The target is the tail fiber protein from Drexlerviridae.

Target sequence: MRKLTRDEERFKSCLKKSKSKTIHLSTNGSQLFWYFKDVDQTGWHPETITDLIRDDLIQIRLMVGGGAGVAYYQGITWSK

Starting nanobody (VHH), numbered sequentially along the chain: EVQLVESGGGLVQAGGSLRLSCVASGIDLGNEFMAWYRQPPGNERDWVATISSGITLYADSVKGRFTVSRDNAKNTLYLQMNSLEPEDTATYYCWDFLRNIWGQGTLVTVSS

Backbone model:
């Protein structure tokens, strides 16, 4: 088990708080971010999410019938 | 095996247009989150545009000039680039977010 970065620890904490277990796509005009709408926190760069997936620390399941007009991933679980 | 292959890059004069393609093999693009990134010479890779389920997002530097689209029948992602500027010179990469797969890139050079 590797040590988590500060951003990864923040993601883990926010995931625990989130009821929806859903991250949404956002932008500031120059970069992409993922964030939990139901948690009052700033978002994460996509590489934070892909590193967590690569290292098997989270699993993401796509929901059938995801909302039109909004990009999101749902059903996020922490593996251990 | 899963691959993304970009094409359509080349030399173009400022004000010109190019259309880049990214052909996927080994996967169906479907409604997946796909993006275009670019790496200017000697610089970091920058986000350009994203498409997911018909929703499109653009970096402010390309908004109104570039259009991302997808043709699922051809399993191909496109980037239409209009009103090109020398600052658009870069190697352009397509990216599948969930699978974390990048193409090899296609070079676009915009001359003044």
């Amino acid at each position: 088990m590797r040590k988590l970065t500060r951003d990864e620890e923040r993601f883990k904490s926010c995931l625990k708080k989130s009821k929806s277990k859903t991250i949404h796509l956002s932008t500031n005009g120059s970069q992409l971010f993922w964030y939990f709408k139901d948690v009052d926190q700033t978002g994460w760069h996509p590489e934070t999410i892909t590193d967590l997936i690569r290292d098997d620390l989270i699993q993401i399941r796509l929901m059938v019938g995801g909302g039109a007009g909004v990009a999101y991933y749902q059903g996020i679980t922490w593996s251990k | 095996e899963v691959q993304l292959v970009e094409s359509g890059g080349g030399l173009v004069q400022a004000g010109g247009s190019l259309r880049l393609s990214c052909v996927a093999s080994g996967i169906d693009l479907g409604n997946e989150f796909m993006a275009w990134y670019r790496q200017p010479p000697g610089n970091e890779r920058d986000w350009v545009a994203t498409i997911s389920s018909g929703i499109t997002l653009y970096a402010d530097s390309v908004k109104g000039r570039f259009t991302v689209s997808r043709d699922n029948a051809k399993n191909t992602l496109y980037l239409q680039m209009n009103s090109l500027e020398p600052e658009d010179t870069a190697t352009y990469y397509c990216w599948d977010f969930l699978r974390n797969i990048w193409g090899q890139g296609t070079l676009v050079t915009v001359s003044s």

Every structure and binding outcome here comes from computation, and none has been measured.

## Mutant 1: S52->Y and W95->M

Pairing S52->Y in CDR2 with W95->M in CDR3 is predicted to be severely damaging. In the starting design, S52 only grazes the target's A71, while W95 rests against P46 and T50 of a target helix. The mutant cannot be placed reliably, so its contacts are unknown. Methionine lacks tryptophan's broad, rigid face and tyrosine needs more room than serine, so either could be responsible.

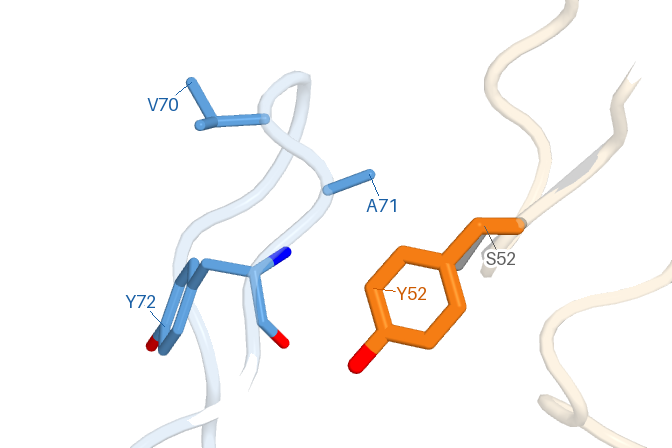
S52->Y laid onto the earlier pose near target V70, A71 and Y72, with the old side chain gray, the new one orange and target residues blue. Each close-up shows one of several predicted models, with close polar atoms joined by dashes; a bond that most other predictions lack is treated as absent in the text.

## Mutant 2: F33->H

F33->H, in CDR1, scores below the starting design. The phenylalanine sits against the target's W34, A71 and Y73, and with histidine no dependable binding pose emerges. Histidine keeps a flat ring but adds polar nitrogens, which probably suit this hydrophobic patch poorly.

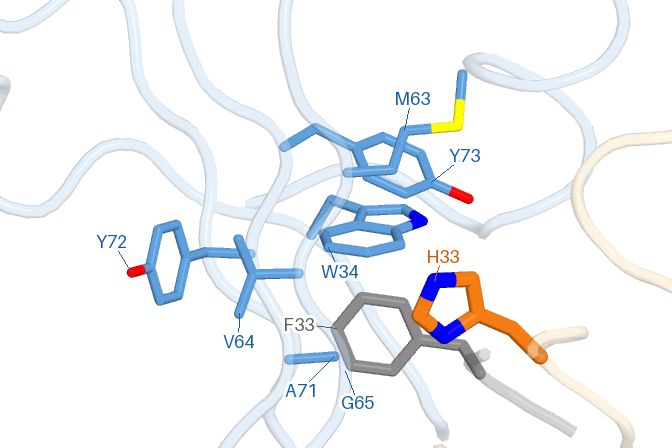
F33->H with target W34, M63, A71 and Y73.

## Mutant 3: S52->F

The CDR2 mutation S52->F is predicted to be advantageous and becomes the running best. Where serine hardly reached the target's A71, phenylalanine lies against W34, M63, A71, Y72 and Y73. The binder's I55 also picks up A71. The likely lesson is that a small polar residue was leaving a nonpolar surface unused, and a hydrophobic ring can cover it.

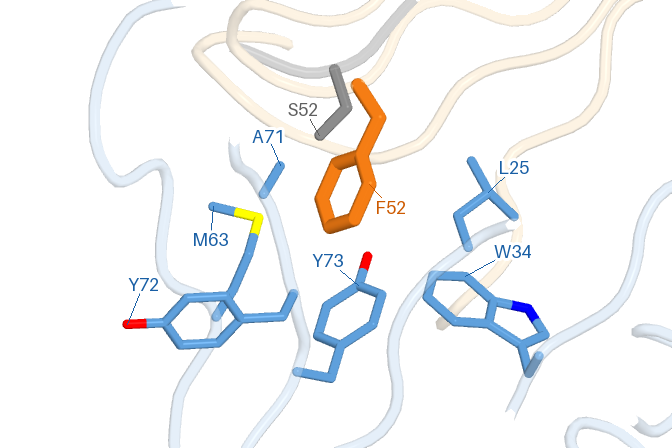
S52->F with target W34, M63, A71, Y72 and Y73.

## Mutant 4: F33->L and F52->Y

With F33->L and F52->Y together, the mutant scores far below the running best. F33, which in that design meets the target's L25, L32, W34 and Y73, gives way to a leucine that keeps only W34. Y52 hydrogen-bonds to the backbone of target V64 and contacts V64 and A71, but leaves W34, M63, Y72 and Y73. The hydroxyl may draw the ring away from its nonpolar seat, although this pair alone cannot separate the two effects. F52 stays.

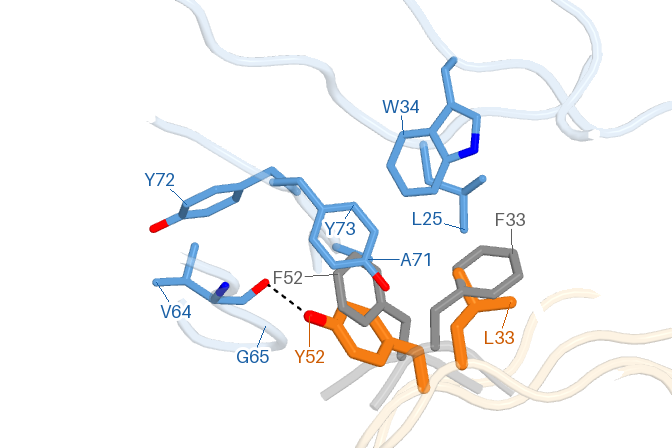
F33->L and F52->Y with target L25, W34, V64, A71 and Y73.

## Mutant 5: S53->G

S53->G, in CDR2, scores above the running best and is carried forward. Serine leaned on the target's G65, whereas glycine only brushes M63, G66 and A71. These contacts do not explain the gain. Glycine allows backbone angles that other residues resist, so it may help CDR2 settle beside the target's glycine-rich loop.

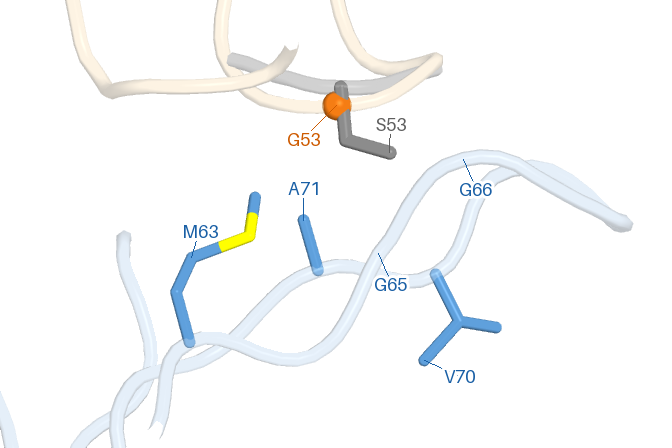
S53->G with target M63, G65, G66 and A71.

## Mutant 6: T50->R and L98->I

A large drop in predicted binding follows T50->R in CDR2 combined with L98->I in CDR3. Beforehand, the binder's T50 lightly touches the target's L25 and L32, and L98 contacts target Y73. The mutant yields no trustworthy pose. A long, charged arginine may be hard to accommodate beside two leucines, and isoleucine branches closer to the backbone than leucine does, but neither change is tested alone here.

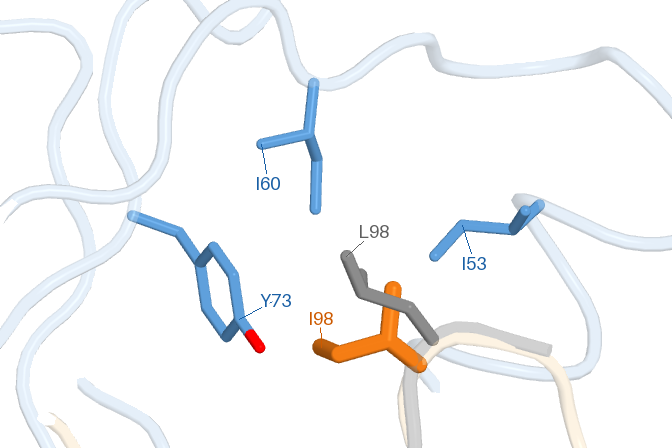
L98->I laid onto the earlier pose near target I53, I60 and Y73.

## Mutant 7: L98->S

On its own, L98->S is predicted to be highly damaging. Leucine's contact with the target's Y73 disappears, and serine finds no lasting partner. The loss spreads: the binder's F52 leaves target W34 and Y72, and framework residue W47 leaves target S30. This suggests that a hydrophobic side chain at 98 helps seat the whole nanobody, despite its modest footprint.

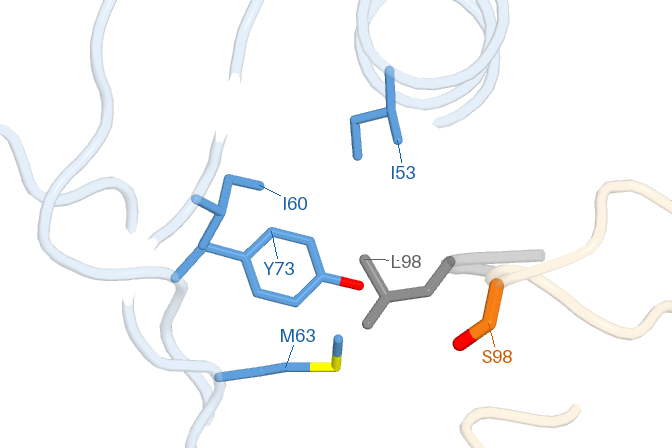
L98->S with target I53, I60, M63 and Y73.

## Mutant 8: W95->I

The CDR3 mutation W95->I scores well below the running best, a large setback. Tryptophan reached the target's P46 and T50, but isoleucine holds on to neither. The binder's F97 gains a backbone hydrogen bond to target T50 while losing W34 and I49. Elsewhere, binder T50 gains target L32 and binder F52 loses Y72. Hydrophobicity alone seems insufficient at 95, where the size and flat face of tryptophan probably matter.

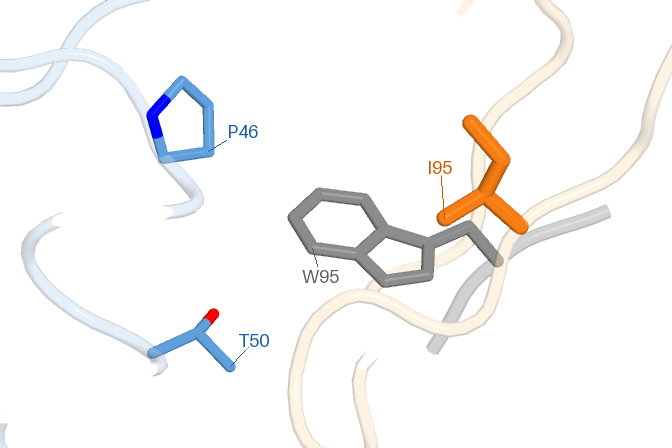
W95->I with target P46 and T50.

## Mutant 9: F52->A

F52->A is predicted to be very damaging. The ring's contacts with the target's W34, M63, A71, Y72 and Y73 shrink to a faint touch on A71, much as with the original serine. Alanine is nonpolar too, so the benefit of F52 appears to come from filling this space rather than simply removing a hydroxyl.

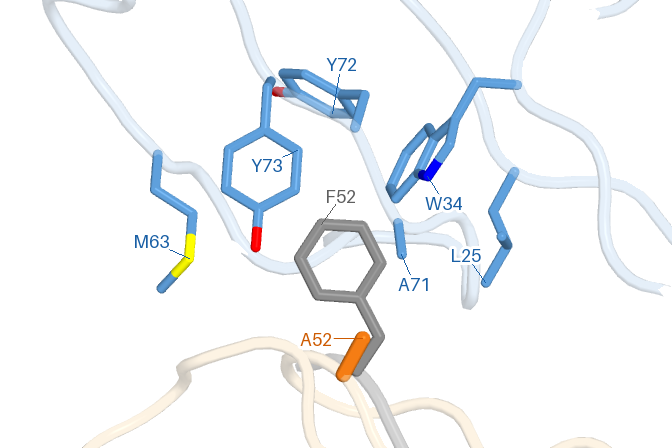
F52->A with target W34, M63, A71, Y72 and Y73.

## Mutant 10: G54->L and F97->Y

Combining G54->L in CDR2 with F97->Y in CDR3 gives a mutant that scores far below the running best. G54 skimmed the target's G66 and G69, and leucine skims only G66. Y97 keeps phenylalanine's contacts with target W34, P46, T50 and Y73 and adds hydrogen bonds to W34 and the P46 backbone, but loses I49. The binder's W95 and N100 also part from target T50, and F52 from M63.

New hydrogen bonds need not pay for disturbed packing. The hydroxyl may displace CDR3, or leucine may strain CDR2, and the result cannot tell these apart.

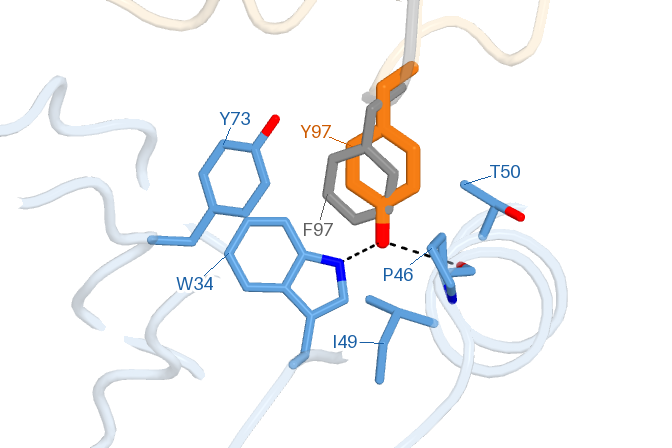
F97->Y with target W34, P46, I49, T50 and Y73.

## Mutant 11: F33->M and G53->F

F33->M with G53->F is predicted to be tolerated, scoring about level with the running best, so neither is adopted. Methionine retains the target's L25 and W34, gives up L32, and replaces packing against Y73 with a backbone hydrogen bond. F53 spreads over target M63, V64, G65 and A71, which glycine barely reached at all, and the binder's E32 gains M63. Position 53 apparently has room for a ring. The mutations may each be neutral, or a gain may cancel a loss.

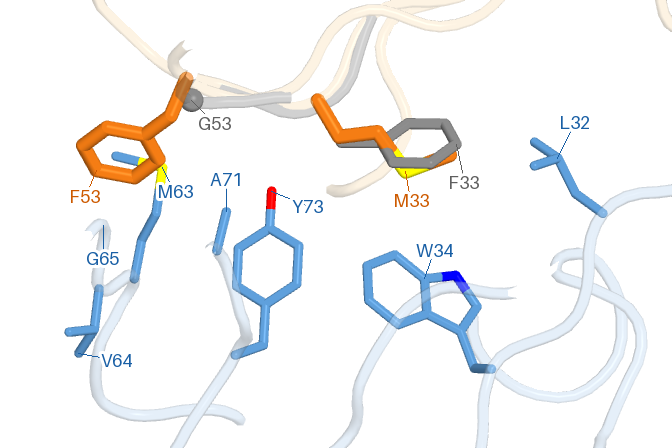
F33->M and G53->F with target W34, M63, V64, G65, A71 and Y73.

## Mutant 12: W95->T

Predicted binding falls sharply with W95->T. Tryptophan lay against the target's P46 and T50, whereas the threonine mutant cannot be positioned with confidence. Like isoleucine, threonine is short and branched near the backbone, and it is more polar as well. Both results point to a need for a large side chain that reaches the helix.

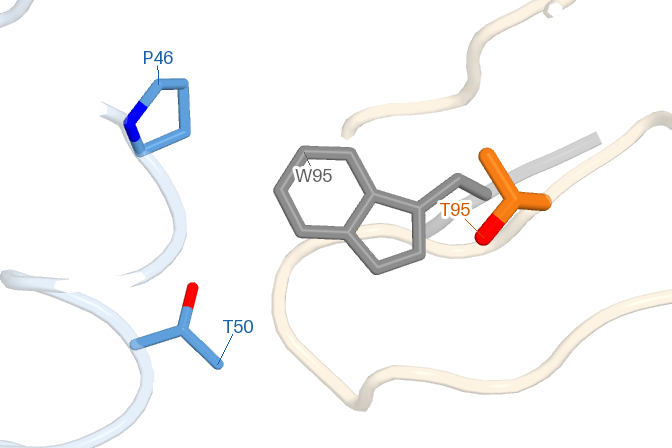
W95->T with target P46 and T50.

## Mutant 13: F33->N and L98->S

The double mutation F33->N and L98->S is predicted to be strongly damaging. Neither polar replacement keeps a stable contact, which removes position 33 from the target's L25, L32, W34 and Y73, and position 98 from Y73. The binder's F52 trades target M63 and Y72 for L25, and W47 loses S30. New contacts from binder T50 to target L32 and from W95 to target E47 do not compensate. L98->S was already very costly alone, so asparagine's share is uncertain.

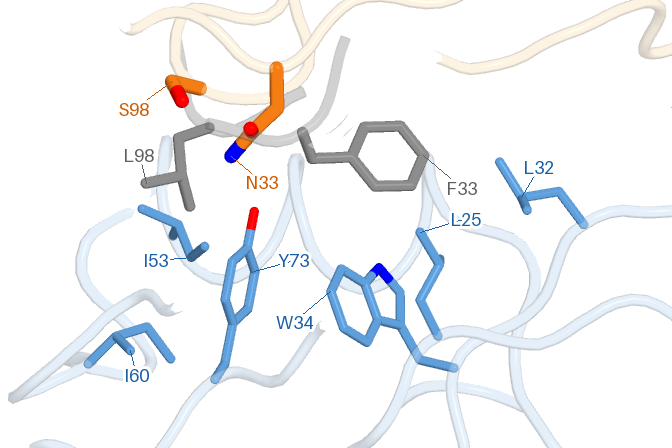
F33->N and L98->S with target L25, L32, W34 and Y73.

## Mutant 14: L98->V

L98->V scores below the running best. Valine still contacts the target's Y73, as leucine does, so the contacts offer no clear explanation. Being shorter, it may fill the space less snugly. The penalty is milder than with serine, consistent with a position that favors both hydrophobicity and leucine's shape.

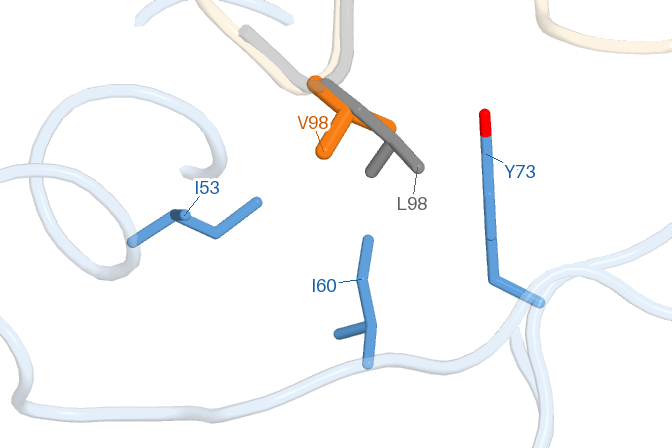
L98->V with target I53, I60 and Y73.

## Mutant 15: N31->Q and F33->L

Two CDR1 mutations, N31->Q and F33->L, are together predicted to be advantageous, and both enter the running best. The longer glutamine keeps asparagine's contact with the target's M63 and extends to G66. Leucine holds target L25 and W34 but releases L32 and Y73. Neighboring binder residues adjust: E32 gains M63, T50 gains L32 and F52 gains L25, while W95 loses target T50.

A smaller hydrophobic residue at 33 may let its neighbors move closer, though neither mutation can be credited alone. L33 also appeared in mutant 4, so Y52 now looks the likelier cause of that loss, bearing in mind that positions 31 and 53 differ too.

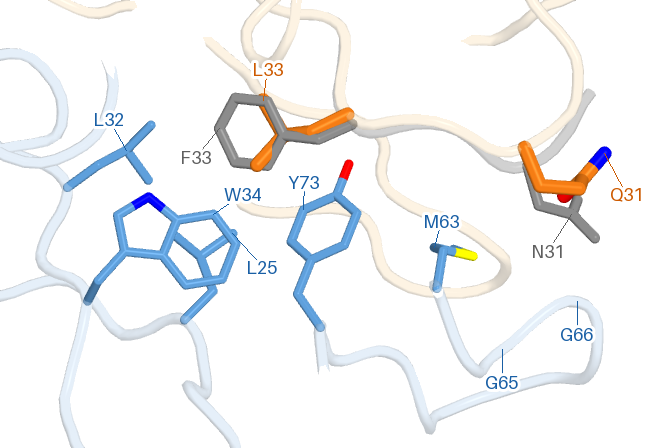
N31->Q and F33->L with target L25, W34, M63, G66 and Y73.

## Mutant 16: D28->T and I55->V

D28->T in CDR1 and I55->V in CDR2 are predicted to be tolerated as a pair, with no real change, and the running best is kept. Neither residue at 28 engages the target consistently. Valine meets the target's G69, V70 and A71 just as isoleucine does, suggesting that the extra carbon contributes little against this loop.

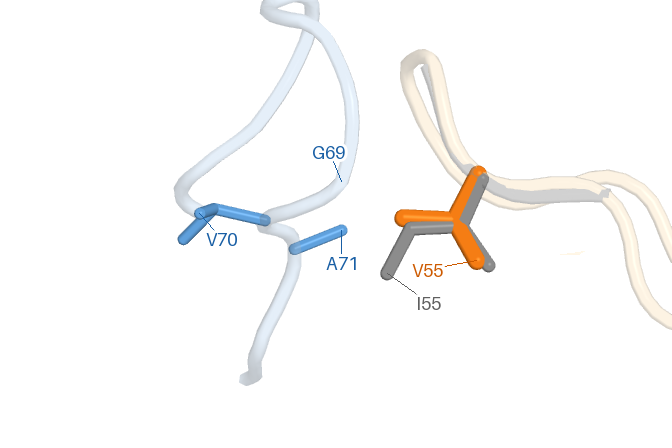
I55->V with target G69, V70 and A71.

## What the target favors

The best design overall is mutant 15, carrying N31->Q, F33->L, S52->F and S53->G. It scores far above the starting design, and its interface is predicted with confidence.

Final sequence: EVQLVESGGGLVQAGGSLRLSCVASGIDLGQELMAWYRQPPGNERDWVATIFGGITLYADSVKGRFTVSRDNAKNTLYLQMNSLEPEDTATYYCWDFLRNIWGQGTLVTVSS

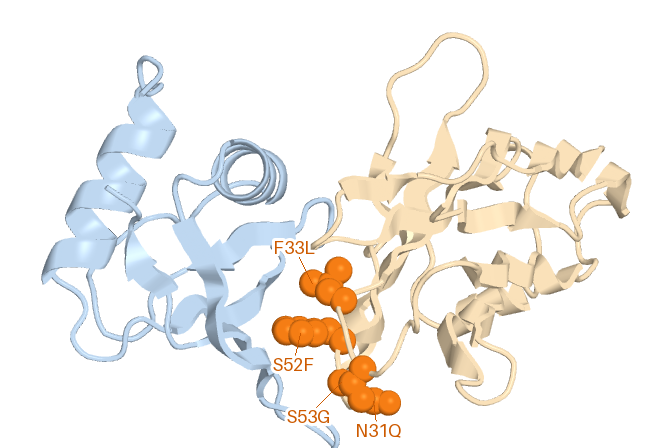
The final complex, with the target pale blue, the binder pale orange and side chains that differ from the start as orange spheres.

The predictions favor hydrophobic coverage of the target surface around L25, W34, M63 and A71 to Y73. Phenylalanine at binder position 52 is central, with serine and alanine apparently too small and tyrosine suspect. Position 33 favors a nonpolar side chain: phenylalanine, leucine and methionine all appear in competitive designs, while histidine scores lower. Leucine at 98, against target Y73, is preferred to valine and especially to serine.

At the target helix, the predictions favor keeping W95 against P46 and F97 against P46, I49 and T50, with N100 also meeting target T50. Beside the glycine-rich loop, they favor glycine over serine at binder position 53, accept isoleucine or valine at 55, and support Q31 in combination with L33. The binder's G54 and D60 form backbone hydrogen bonds with target G67 and G29 respectively, while W47 covers T27 and S30 to L32, and L57 meets L25. None of these four is tested alone.

The changes to avoid, by these predictions, are shrinking binder residues 52, 95 or 98 and placing polar groups in the hydrophobic center. Arginine at 50, leucine at 54 and tyrosine at 97 also warrant caution, although each appears only in a double mutant.